The target is a DUF6457 domain-containing protein from Tessaracoccus flavescens, and the sequence here may be just one domain of it. Its binding site lies on helices and mixes charged and polar side chains with nonpolar ones.

Target sequence: MGTWIAPATEALGLSQEEVPVDDLLTLTAVIARRVDCPMAPVSAFLVGLAVGRGADPQEAMKKLTGLAQDFT

The binder is a nanobody of 122 residues, with three variable loops, CDR1 to CDR3.

Starting sequence: QVQLQESGGGLVQPGGSLRLSCSASGSTSGVVLMGWYRQALGKQRELVANISKGGIANYIDSVKGRFTISRDNAKNMVYLQMNSLKPEDTAVYFCNALSLRGGNVYDTEDYWGQGTQVTVSS

Predicted starting complex, target first:
């Protein structure tokens, strides 16, 4: 399952332990269902961008999941 | 296949509390999100709250501050603590699990419990 995570995080200078894989899968599944399939990977990037600018990862994912559940 | 069983519903006076429980069994490894929906008489089923494996919870506005969802991953249990209950909370409450097929976020399935009645009556 996670064999890709190790080489990918190493290439970017990141630790595997900081990647919230299960919560990202949940977020992208919700977005694909409620918003649009192409927005799933875009939304994962948006979380990463916000976190890189100082946002808490769980709060960022919570915000987008909530928005998606209200989206029409 | 995921099987969900609710318990804890009942009749309570306004301002009272109830705690709903949902146990999940079967092929639960693909379940990424669990939660509660409710359906009042004559209305569509609506989300109440959900919680991810990592503990990220979301609530609809009308229950924020009154309801708390929690999860015990070791027991495959999800709970909904309902405080300060109001007559408008009266509904059948359904446990829900969102599962991924083969880890594919584009291939999801919902599983539902049978529902448990919550009645808030003065």

Numbering runs sequentially along each chain and follows no antibody scheme. All structures and binding outcomes here are predictions of the interface, and none has been tested by experiment. Each design changes the nanobody alone and is compared with the current lead, which begins as the starting sequence.

## Positions 52 and 54

How does changing Ser52 to Ile and Gly54 to Asp affect binding? It erodes predicted binding severely. Both CDR2 residues hydrogen-bond to the target's Asp23, serine through its side chain and glycine through its backbone, and the new design has no reliable binding mode. Isoleucine lacks a hydroxyl, and aspartate brings negative charge near an acid, so either could be responsible. The starting design stays in the lead.

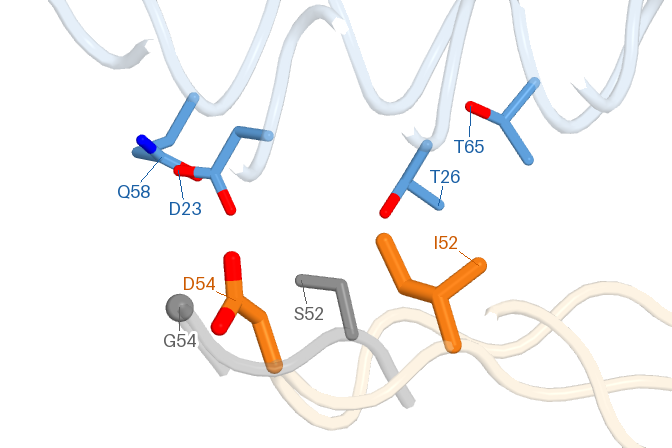
Ser52 to Ile and Gly54 to Asp near the target's Asp23, Thr26, Gln58 and Thr65, with old side chains gray, new ones orange and target residues blue. These views use one predicted model apiece and draw its polar contacts as dashes; the text goes by what most predictions agree on, which may be fewer bonds.

## Lysine at 52

Does Ser52 to Lys improve complementarity with the target? No, predicted binding becomes far worse. A positive charge seems a natural partner for the target's Asp23, yet the complex can no longer be modelled with confidence. Lysine may be too long for a space where serine makes a short hydrogen bond. Serine stays.

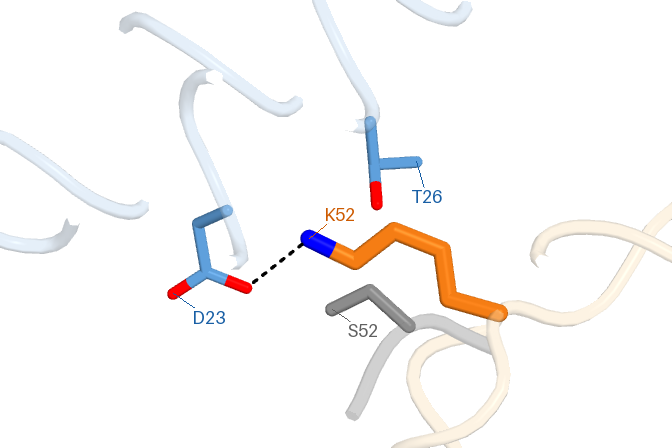
Ser52 to Lys beside the target's Asp23 and Thr26.

## Positions 54 and 108

Gly54 to Ala with Thr108 to Arg: good idea or bad idea? Bad idea, as modelled; affinity drops sharply. Gly54 bonds to the target's Asp23 and Thr108, in CDR3, rests against its Arg33, but the variant finds no clear placement. A methyl group could crowd the CDR2 turn, or the two arginines could repel. Neither change is kept.

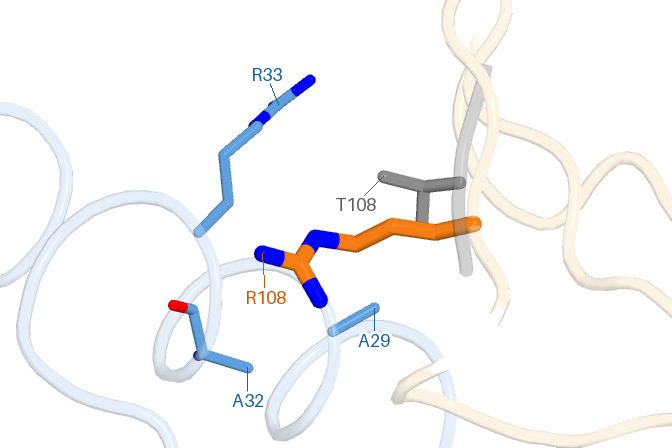
Thr108 to Arg beside the target's Ala29, Ala32 and Arg33.

## Asparagine at 106

What does Tyr106 to Asn do to binding? It weakens predicted binding greatly. This CDR3 tyrosine lies against the target's Ala32, Cys37 and Ala40 and hydrogen-bonds to the backbone of Cys37. With asparagine, no dependable complex emerges. A short polar side chain probably cannot cover that nonpolar patch as a ring does, and tyrosine remains.

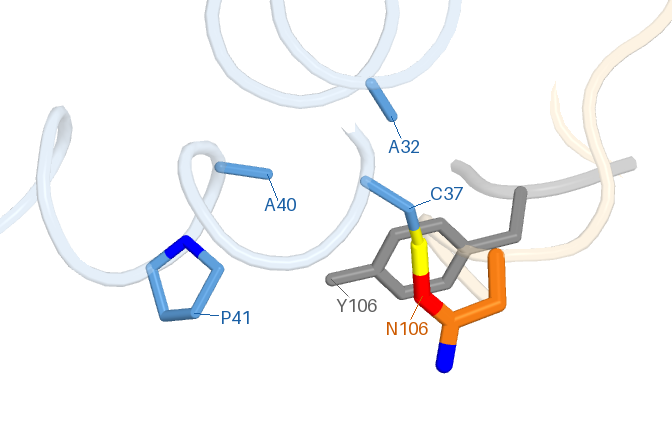
Tyr106 to Asn near the target's Ala32, Cys37, Ala40 and Pro41.

## Positions 54 and 110

Do Gly54 to Pro and Asp110 to Ile make a better fit? No, binding is predicted to be much worse, with the nanobody's position left uncertain. Proline has no backbone NH to offer the target's Asp23, and isoleucine cannot reproduce the salt bridge from Asp110, in CDR3, to the target's Arg33. Either loss might suffice, and both changes are dropped.

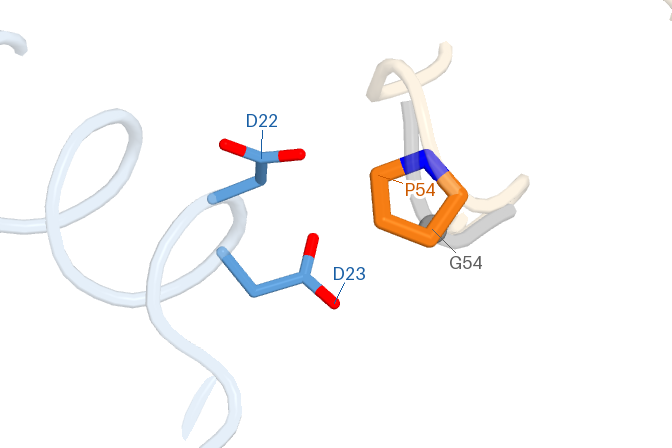
Gly54 to Pro beside the target's Asp22 and Asp23.

## Positions 100 and 108

Is Leu100 to Phe with Thr108 to Glu a good idea? A bad one, by prediction; binding falls steeply. These CDR3 residues originally touch the target's Leu25 and Arg33 respectively. Glutamate could in principle pair with the arginine, and phenylalanine is still nonpolar, but no convincing arrangement results. Either larger side chain may fit poorly, and the lead stands.

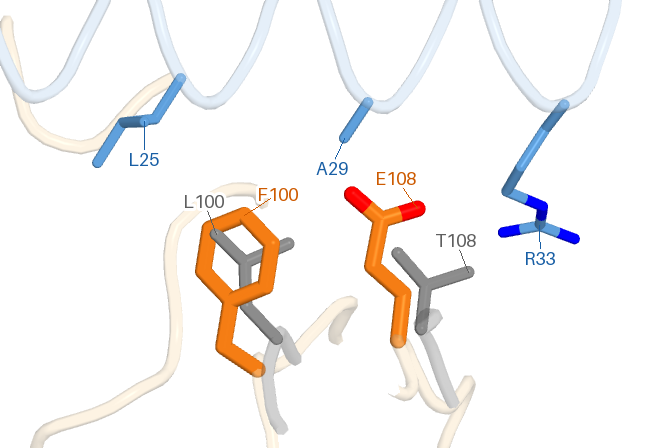
Leu100 to Phe and Thr108 to Glu, laid onto the earlier design's pose, with the target's Leu25, Ala29 and Arg33.

## Threonine at 98

How does Leu98 to Thr change binding? It leaves predicted binding about as it is. Leucine, in CDR3, leans on the target's Arg33, which the shorter threonine only grazes. Meanwhile the nanobody's Asn50 gains a hydrogen bond to the target's Gln69, perhaps offsetting the lost packing. The lead keeps leucine.

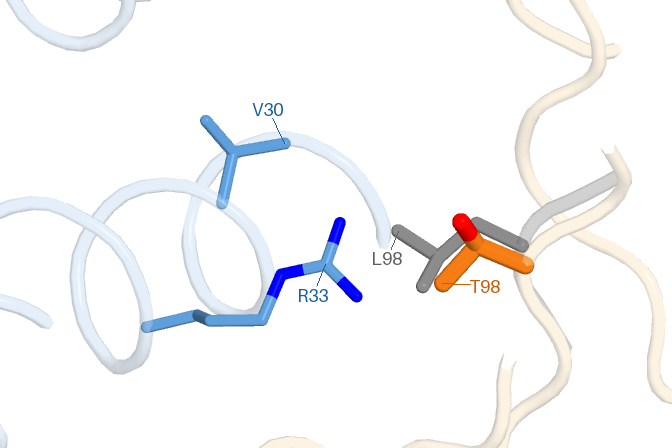
Leu98 to Thr near the target's Val30 and Arg33.

## Proline at 105

Does Val105 to Pro improve complementarity at the interface? Yes, predicted binding improves. Proline sits against the same target residues as valine: Leu25, Thr28 and Ala29. Its neighbor Tyr106 gains contact with the target's Thr28 while giving up the hydrogen bond to Cys37. Proline restricts the backbone, so it may hold CDR3 in a shape that suits this surface. This design becomes the current lead.

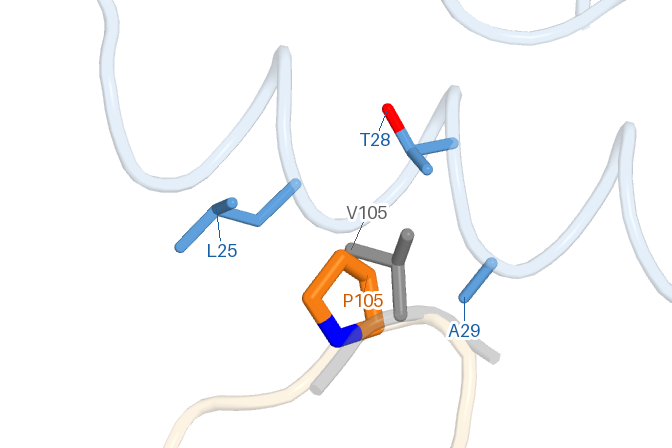
Val105 to Pro against the target's Leu25, Thr28 and Ala29.

## Back to 54 and 108

Gly54 to Pro with Thr108 to Asn: good or bad for binding? Bad; expected affinity plunges, and no trustworthy complex is found. In the current lead, Thr108 only brushes the target's Ala29 and Arg33, while Gly54 bonds to its Asp23. That makes proline the likelier cause, though the pair cannot settle it. Neither is carried forward.

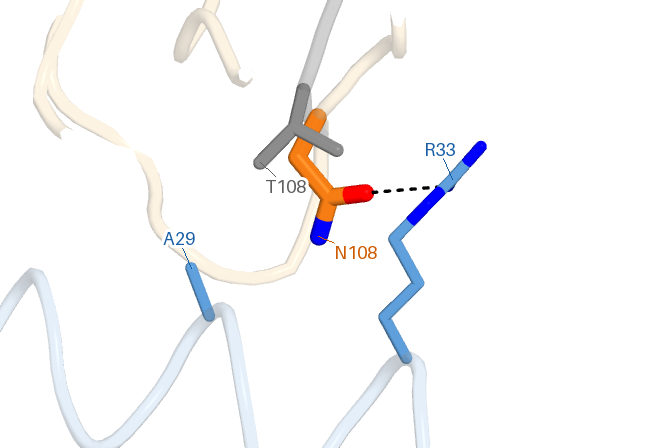
Thr108 to Asn near the target's Ala29 and Arg33.

## Arginine at 52

What effect does Ser52 to Arg have? It erodes predicted binding. Arginine replaces serine's hydrogen bond with a salt bridge to the target's Asp23, touches Thr26 and hydrogen-bonds to Gln58. But the nanobody loses its backbone bonds from Val32 to Thr26 and from Gly54 to Asp23, along with Ile56's packing against Asp23. The bulky side chain seems to win its contacts by displacing its neighbors, and serine is retained.

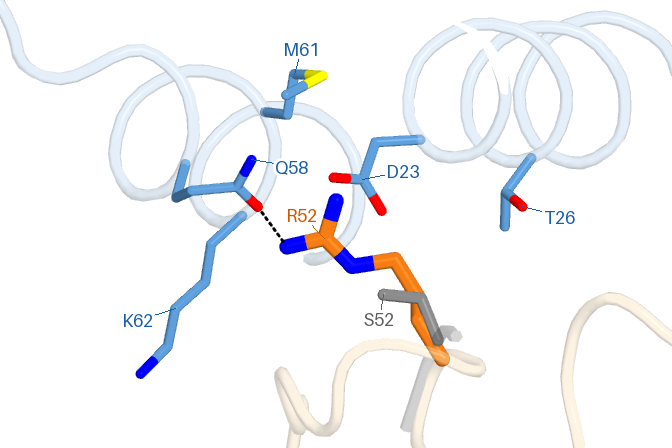
Ser52 to Arg among the target's Asp23, Thr26, Gln58, Met61 and Lys62.

## Positions 106 and 110

Do Tyr106 to Arg and Asp110 to Asn suit the target better? No, computed binding is far worse, and the model cannot place the nanobody reliably. Arginine puts a charge where the ring covers the target's Thr28, Ala32, Cys37 and Ala40. Asparagine removes the charge that pairs with its Arg33. Both are plausible causes, and both are discarded.

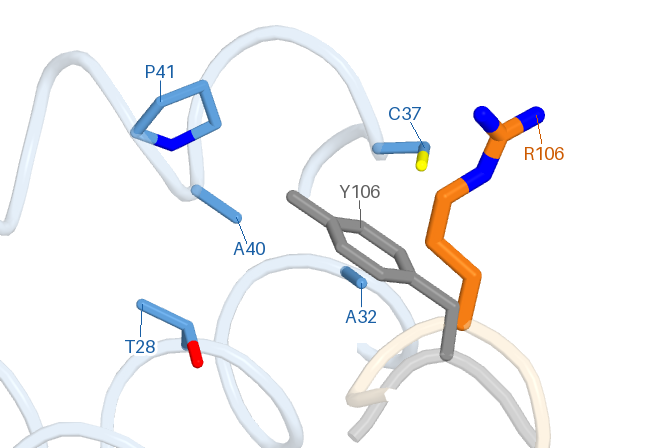
Tyr106 to Arg near the target's Thr28, Ala32, Cys37, Ala40 and Pro41.

## Alanine at 52 and 106

Would Ser52 to Ala with Tyr106 to Ala be a good idea? Not in the prediction; binding drops drastically. The hydroxyl that bonds to the target's Asp23 and the ring that covers the patch around its Cys37 vanish together, leaving no well-defined complex. Their shares of the loss cannot be separated. The lead is unchanged.

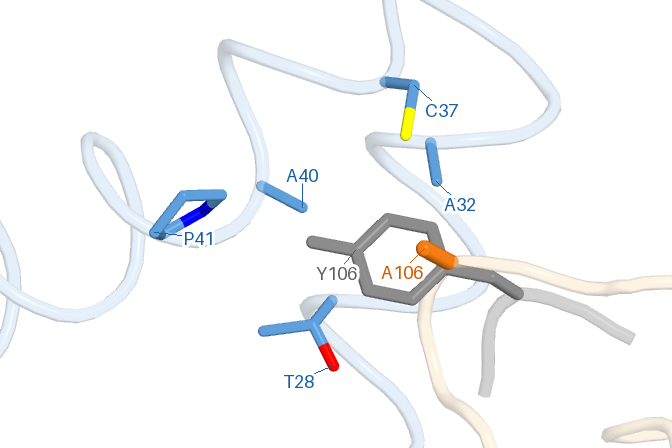
Tyr106 to Ala near the target's Thr28, Ala32, Cys37, Ala40 and Pro41.

## Isoleucine at 32

How does Val32 to Ile affect binding? Predicted binding stays about the same. Either side chain at this CDR1 position touches the target's Thr26, and the backbone hydrogen bond to that residue persists. The extra carbon apparently finds nothing useful to do, so the lead keeps valine.

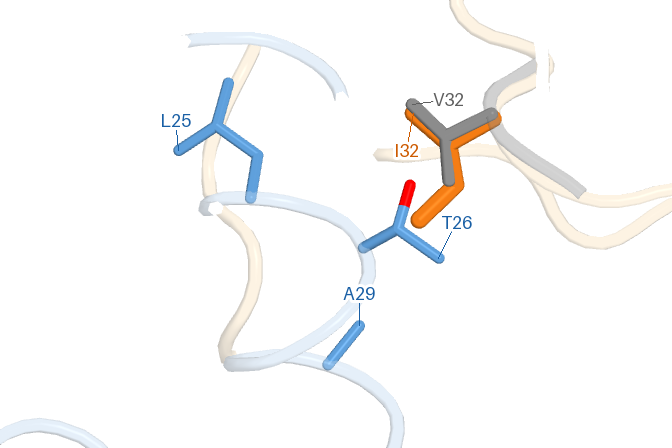
Val32 to Ile beside the target's Leu25, Thr26 and Ala29.

## Positions 56 and 58

Do Ile56 to Met and Asn58 to Tyr improve complementarity? Yes, modelled binding strengthens. In CDR2, methionine keeps isoleucine's contacts with the target's Asp23, Met61 and Lys62, and trades Gln58 for Thr26. Where asparagine merely skims the surface, tyrosine lies along the target's Gly66, Gln69 and Asp70 and hydrogen-bonds to Asp70.

The nanobody does lose framework Leu47's contact with Gln69 and Ala57's backbone bond to Lys62. The ring's added reach may outweigh those losses, but the credit belongs to the pair, and both enter the current lead.

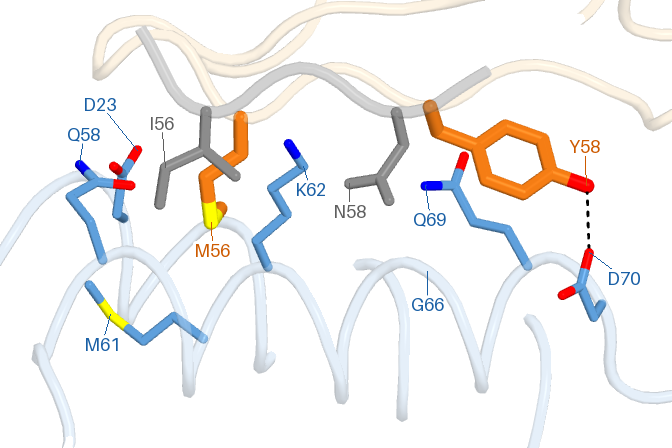
Ile56 to Met and Asn58 to Tyr with the target's Asp23, Gln58, Met61, Lys62, Gly66, Gln69 and Asp70.

## Positions 56 and 98

Met56 to Lys with Leu98 to Met: good idea or bad idea? Bad idea, as computed; affinity falls a long way. Lysine abandons the target's Asp23, Thr26, Met61 and Lys62 and touches only Gln58. The nanobody's Ser52 and Gly54 lose their bonds to Asp23, and its Lys53 leaves the target's Asp22.

Elsewhere, Met98 adds the target's Ala29 to its Arg33 contact, Thr108 hydrogen-bonds to Arg33, and Leu47 regains Gln69. The losses cluster in CDR2, suggesting that a positive charge fits badly beside the target's Met61 and Lys62. The pair is set aside.

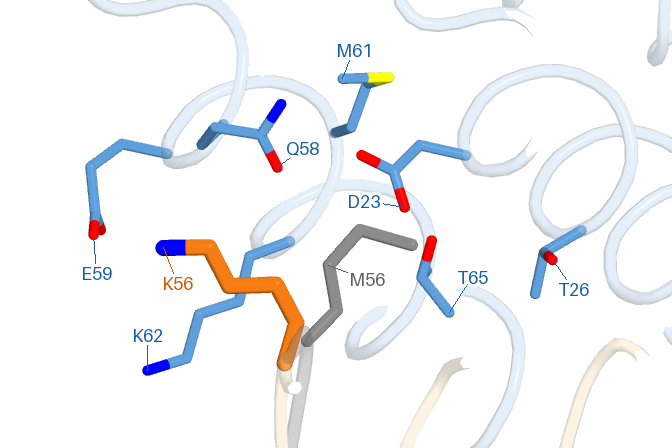
Met56 to Lys near the target's Asp23, Thr26, Gln58, Met61 and Lys62.

## Positions 54 and 106

What do Gly54 to His and Tyr106 to Val do to binding? They cut predicted binding heavily, leaving no credible binding mode. Gly54's backbone now bonds to both Asp23 and Gln58 of the target, and histidine may crowd that close approach. Valine is nonpolar but probably too short to span the target's Thr28 to Ala40 patch. The current lead holds.

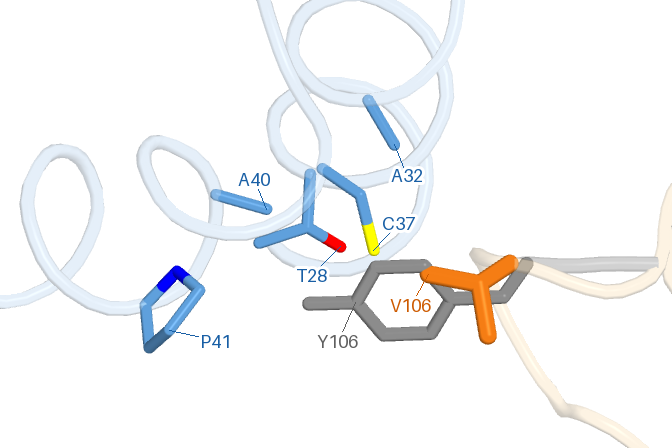
Tyr106 to Val near the target's Thr28, Ala32, Cys37, Ala40 and Pro41.

## Positions 52 and 105

Do Ser52 to Asn and Pro105 to Met tighten the fit? No, expected binding is much poorer, and the docking becomes uncertain. Asparagine can hydrogen-bond, but may be too large for serine's place by the target's Asp23 and Thr26. Methionine replaces a compact ring with a long, flexible chain against its Leu25, Thr28 and Ala29. Either could be at fault, and neither is adopted.

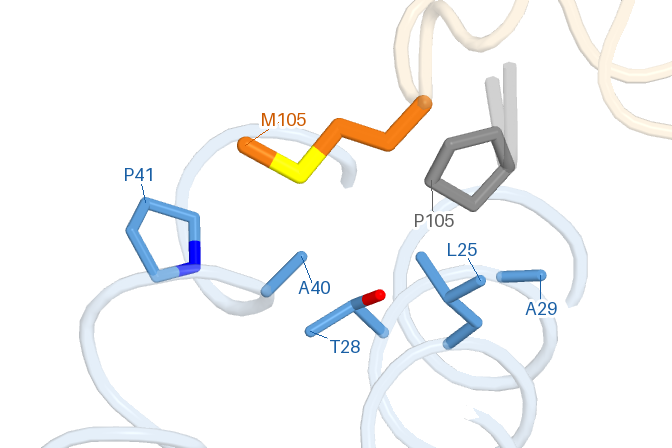
Pro105 to Met near the target's Leu25, Thr28, Ala29, Ala40 and Pro41.

## Positions 32 and 98

Is Val32 to Ala with Leu98 to Met good or bad for binding? Good; predicted affinity rises. Alanine makes only slight contact with the target's Thr26, without valine's backbone bond. Methionine reaches the target's Ala29 as well as Arg33, and the nanobody's Thr108 gains a hydrogen bond to Arg33.

Those CDR3 gains also appear when Met98 accompanies Lys56, which suggests lysine drives that design's decline. Alanine's contribution here remains unknown. Both changes join the current lead.

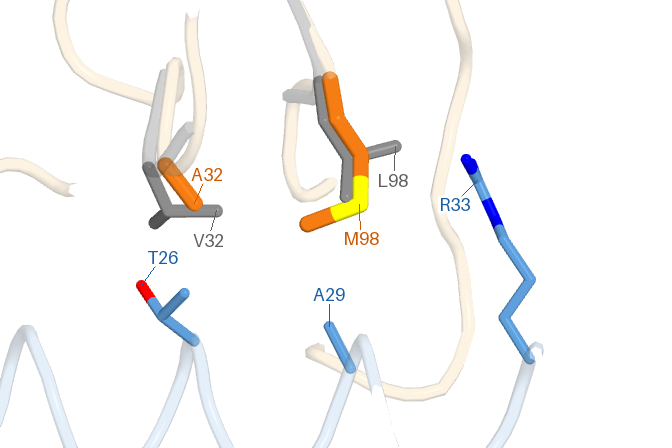
Leu98 to Met and Val32 to Ala with the target's Thr26, Ala29 and Arg33.

## Positions 55 and 106

How do Gly55 to His and Tyr106 to Ile change binding? They reduce predicted binding. In CDR2, histidine stays at the fringe of the target's Asp23 and Gln58, as glycine does. Isoleucine keeps contact with the target's Cys37 but loses Thr28, Ala32 and Ala40, while the nanobody's Met56 slips off Thr26. The reduced coverage at 106 is a likely cause, though histidine may contribute. Neither change is kept.

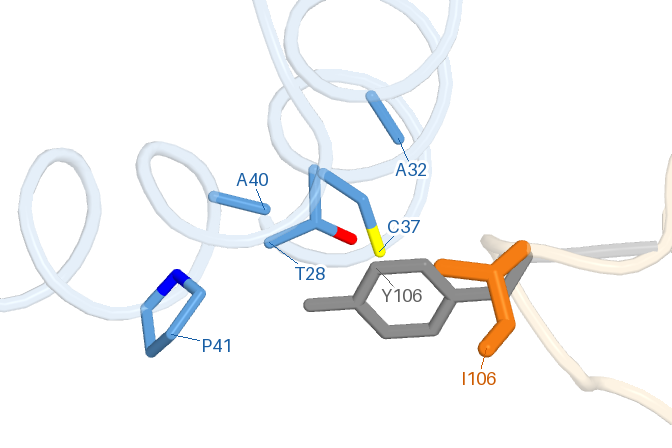
Tyr106 to Ile near the target's Thr28, Ala32, Cys37, Ala40 and Pro41.

## What the target wants

The best design carries Val32 to Ala, Ile56 to Met, Asn58 to Tyr, Leu98 to Met and Val105 to Pro. Its interface is modelled with confidence, and its predicted binding is far better than the starting design's.

Final sequence: QVQLQESGGGLVQPGGSLRLSCSASGSTSGVALMGWYRQALGKQRELVANISKGGMAYYIDSVKGRFTISRDNAKNMVYLQMNSLKPEDTAVYFCNAMSLRGGNPYDTEDYWGQGTQVTVSS

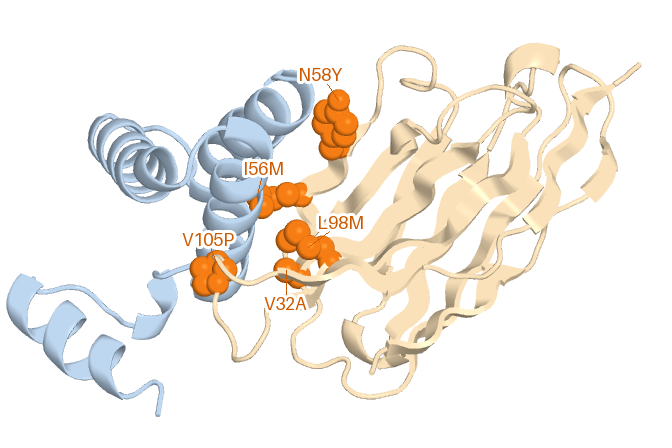
The final complex, with the target pale blue, the nanobody pale orange and side chains that differ from the start as orange spheres.

In CDR2, the predictions favor small residues facing the target's Asp23: Ser52 for its hydroxyl and Gly54 for its backbone, although glycine is only ever replaced alongside another change. They also favor the pair of flexible, nonpolar Met56 against the target's Met61 and Lys62 and aromatic Tyr58 reaching its Asp70.

In CDR3, they favor a compact proline at 105 against the target's Leu25, Thr28 and Ala29, and a broad tyrosine ring at 106 over the patch around its Cys37. The target's Arg33 is met by nonpolar Met98, the hydroxyl of Thr108 and the negative charge of Asp110. The nanobody's positions 32 and 98 appear more tolerant of substitution.

The predictions argue against long, positive side chains at 52 and probably 56, against giving up the ring at 106 and, less directly, against adding a side chain at 54 or removing the charge at 110. Above all, they favor side chains that fit the available space while preserving the hydrogen bonds to the target's Asp23.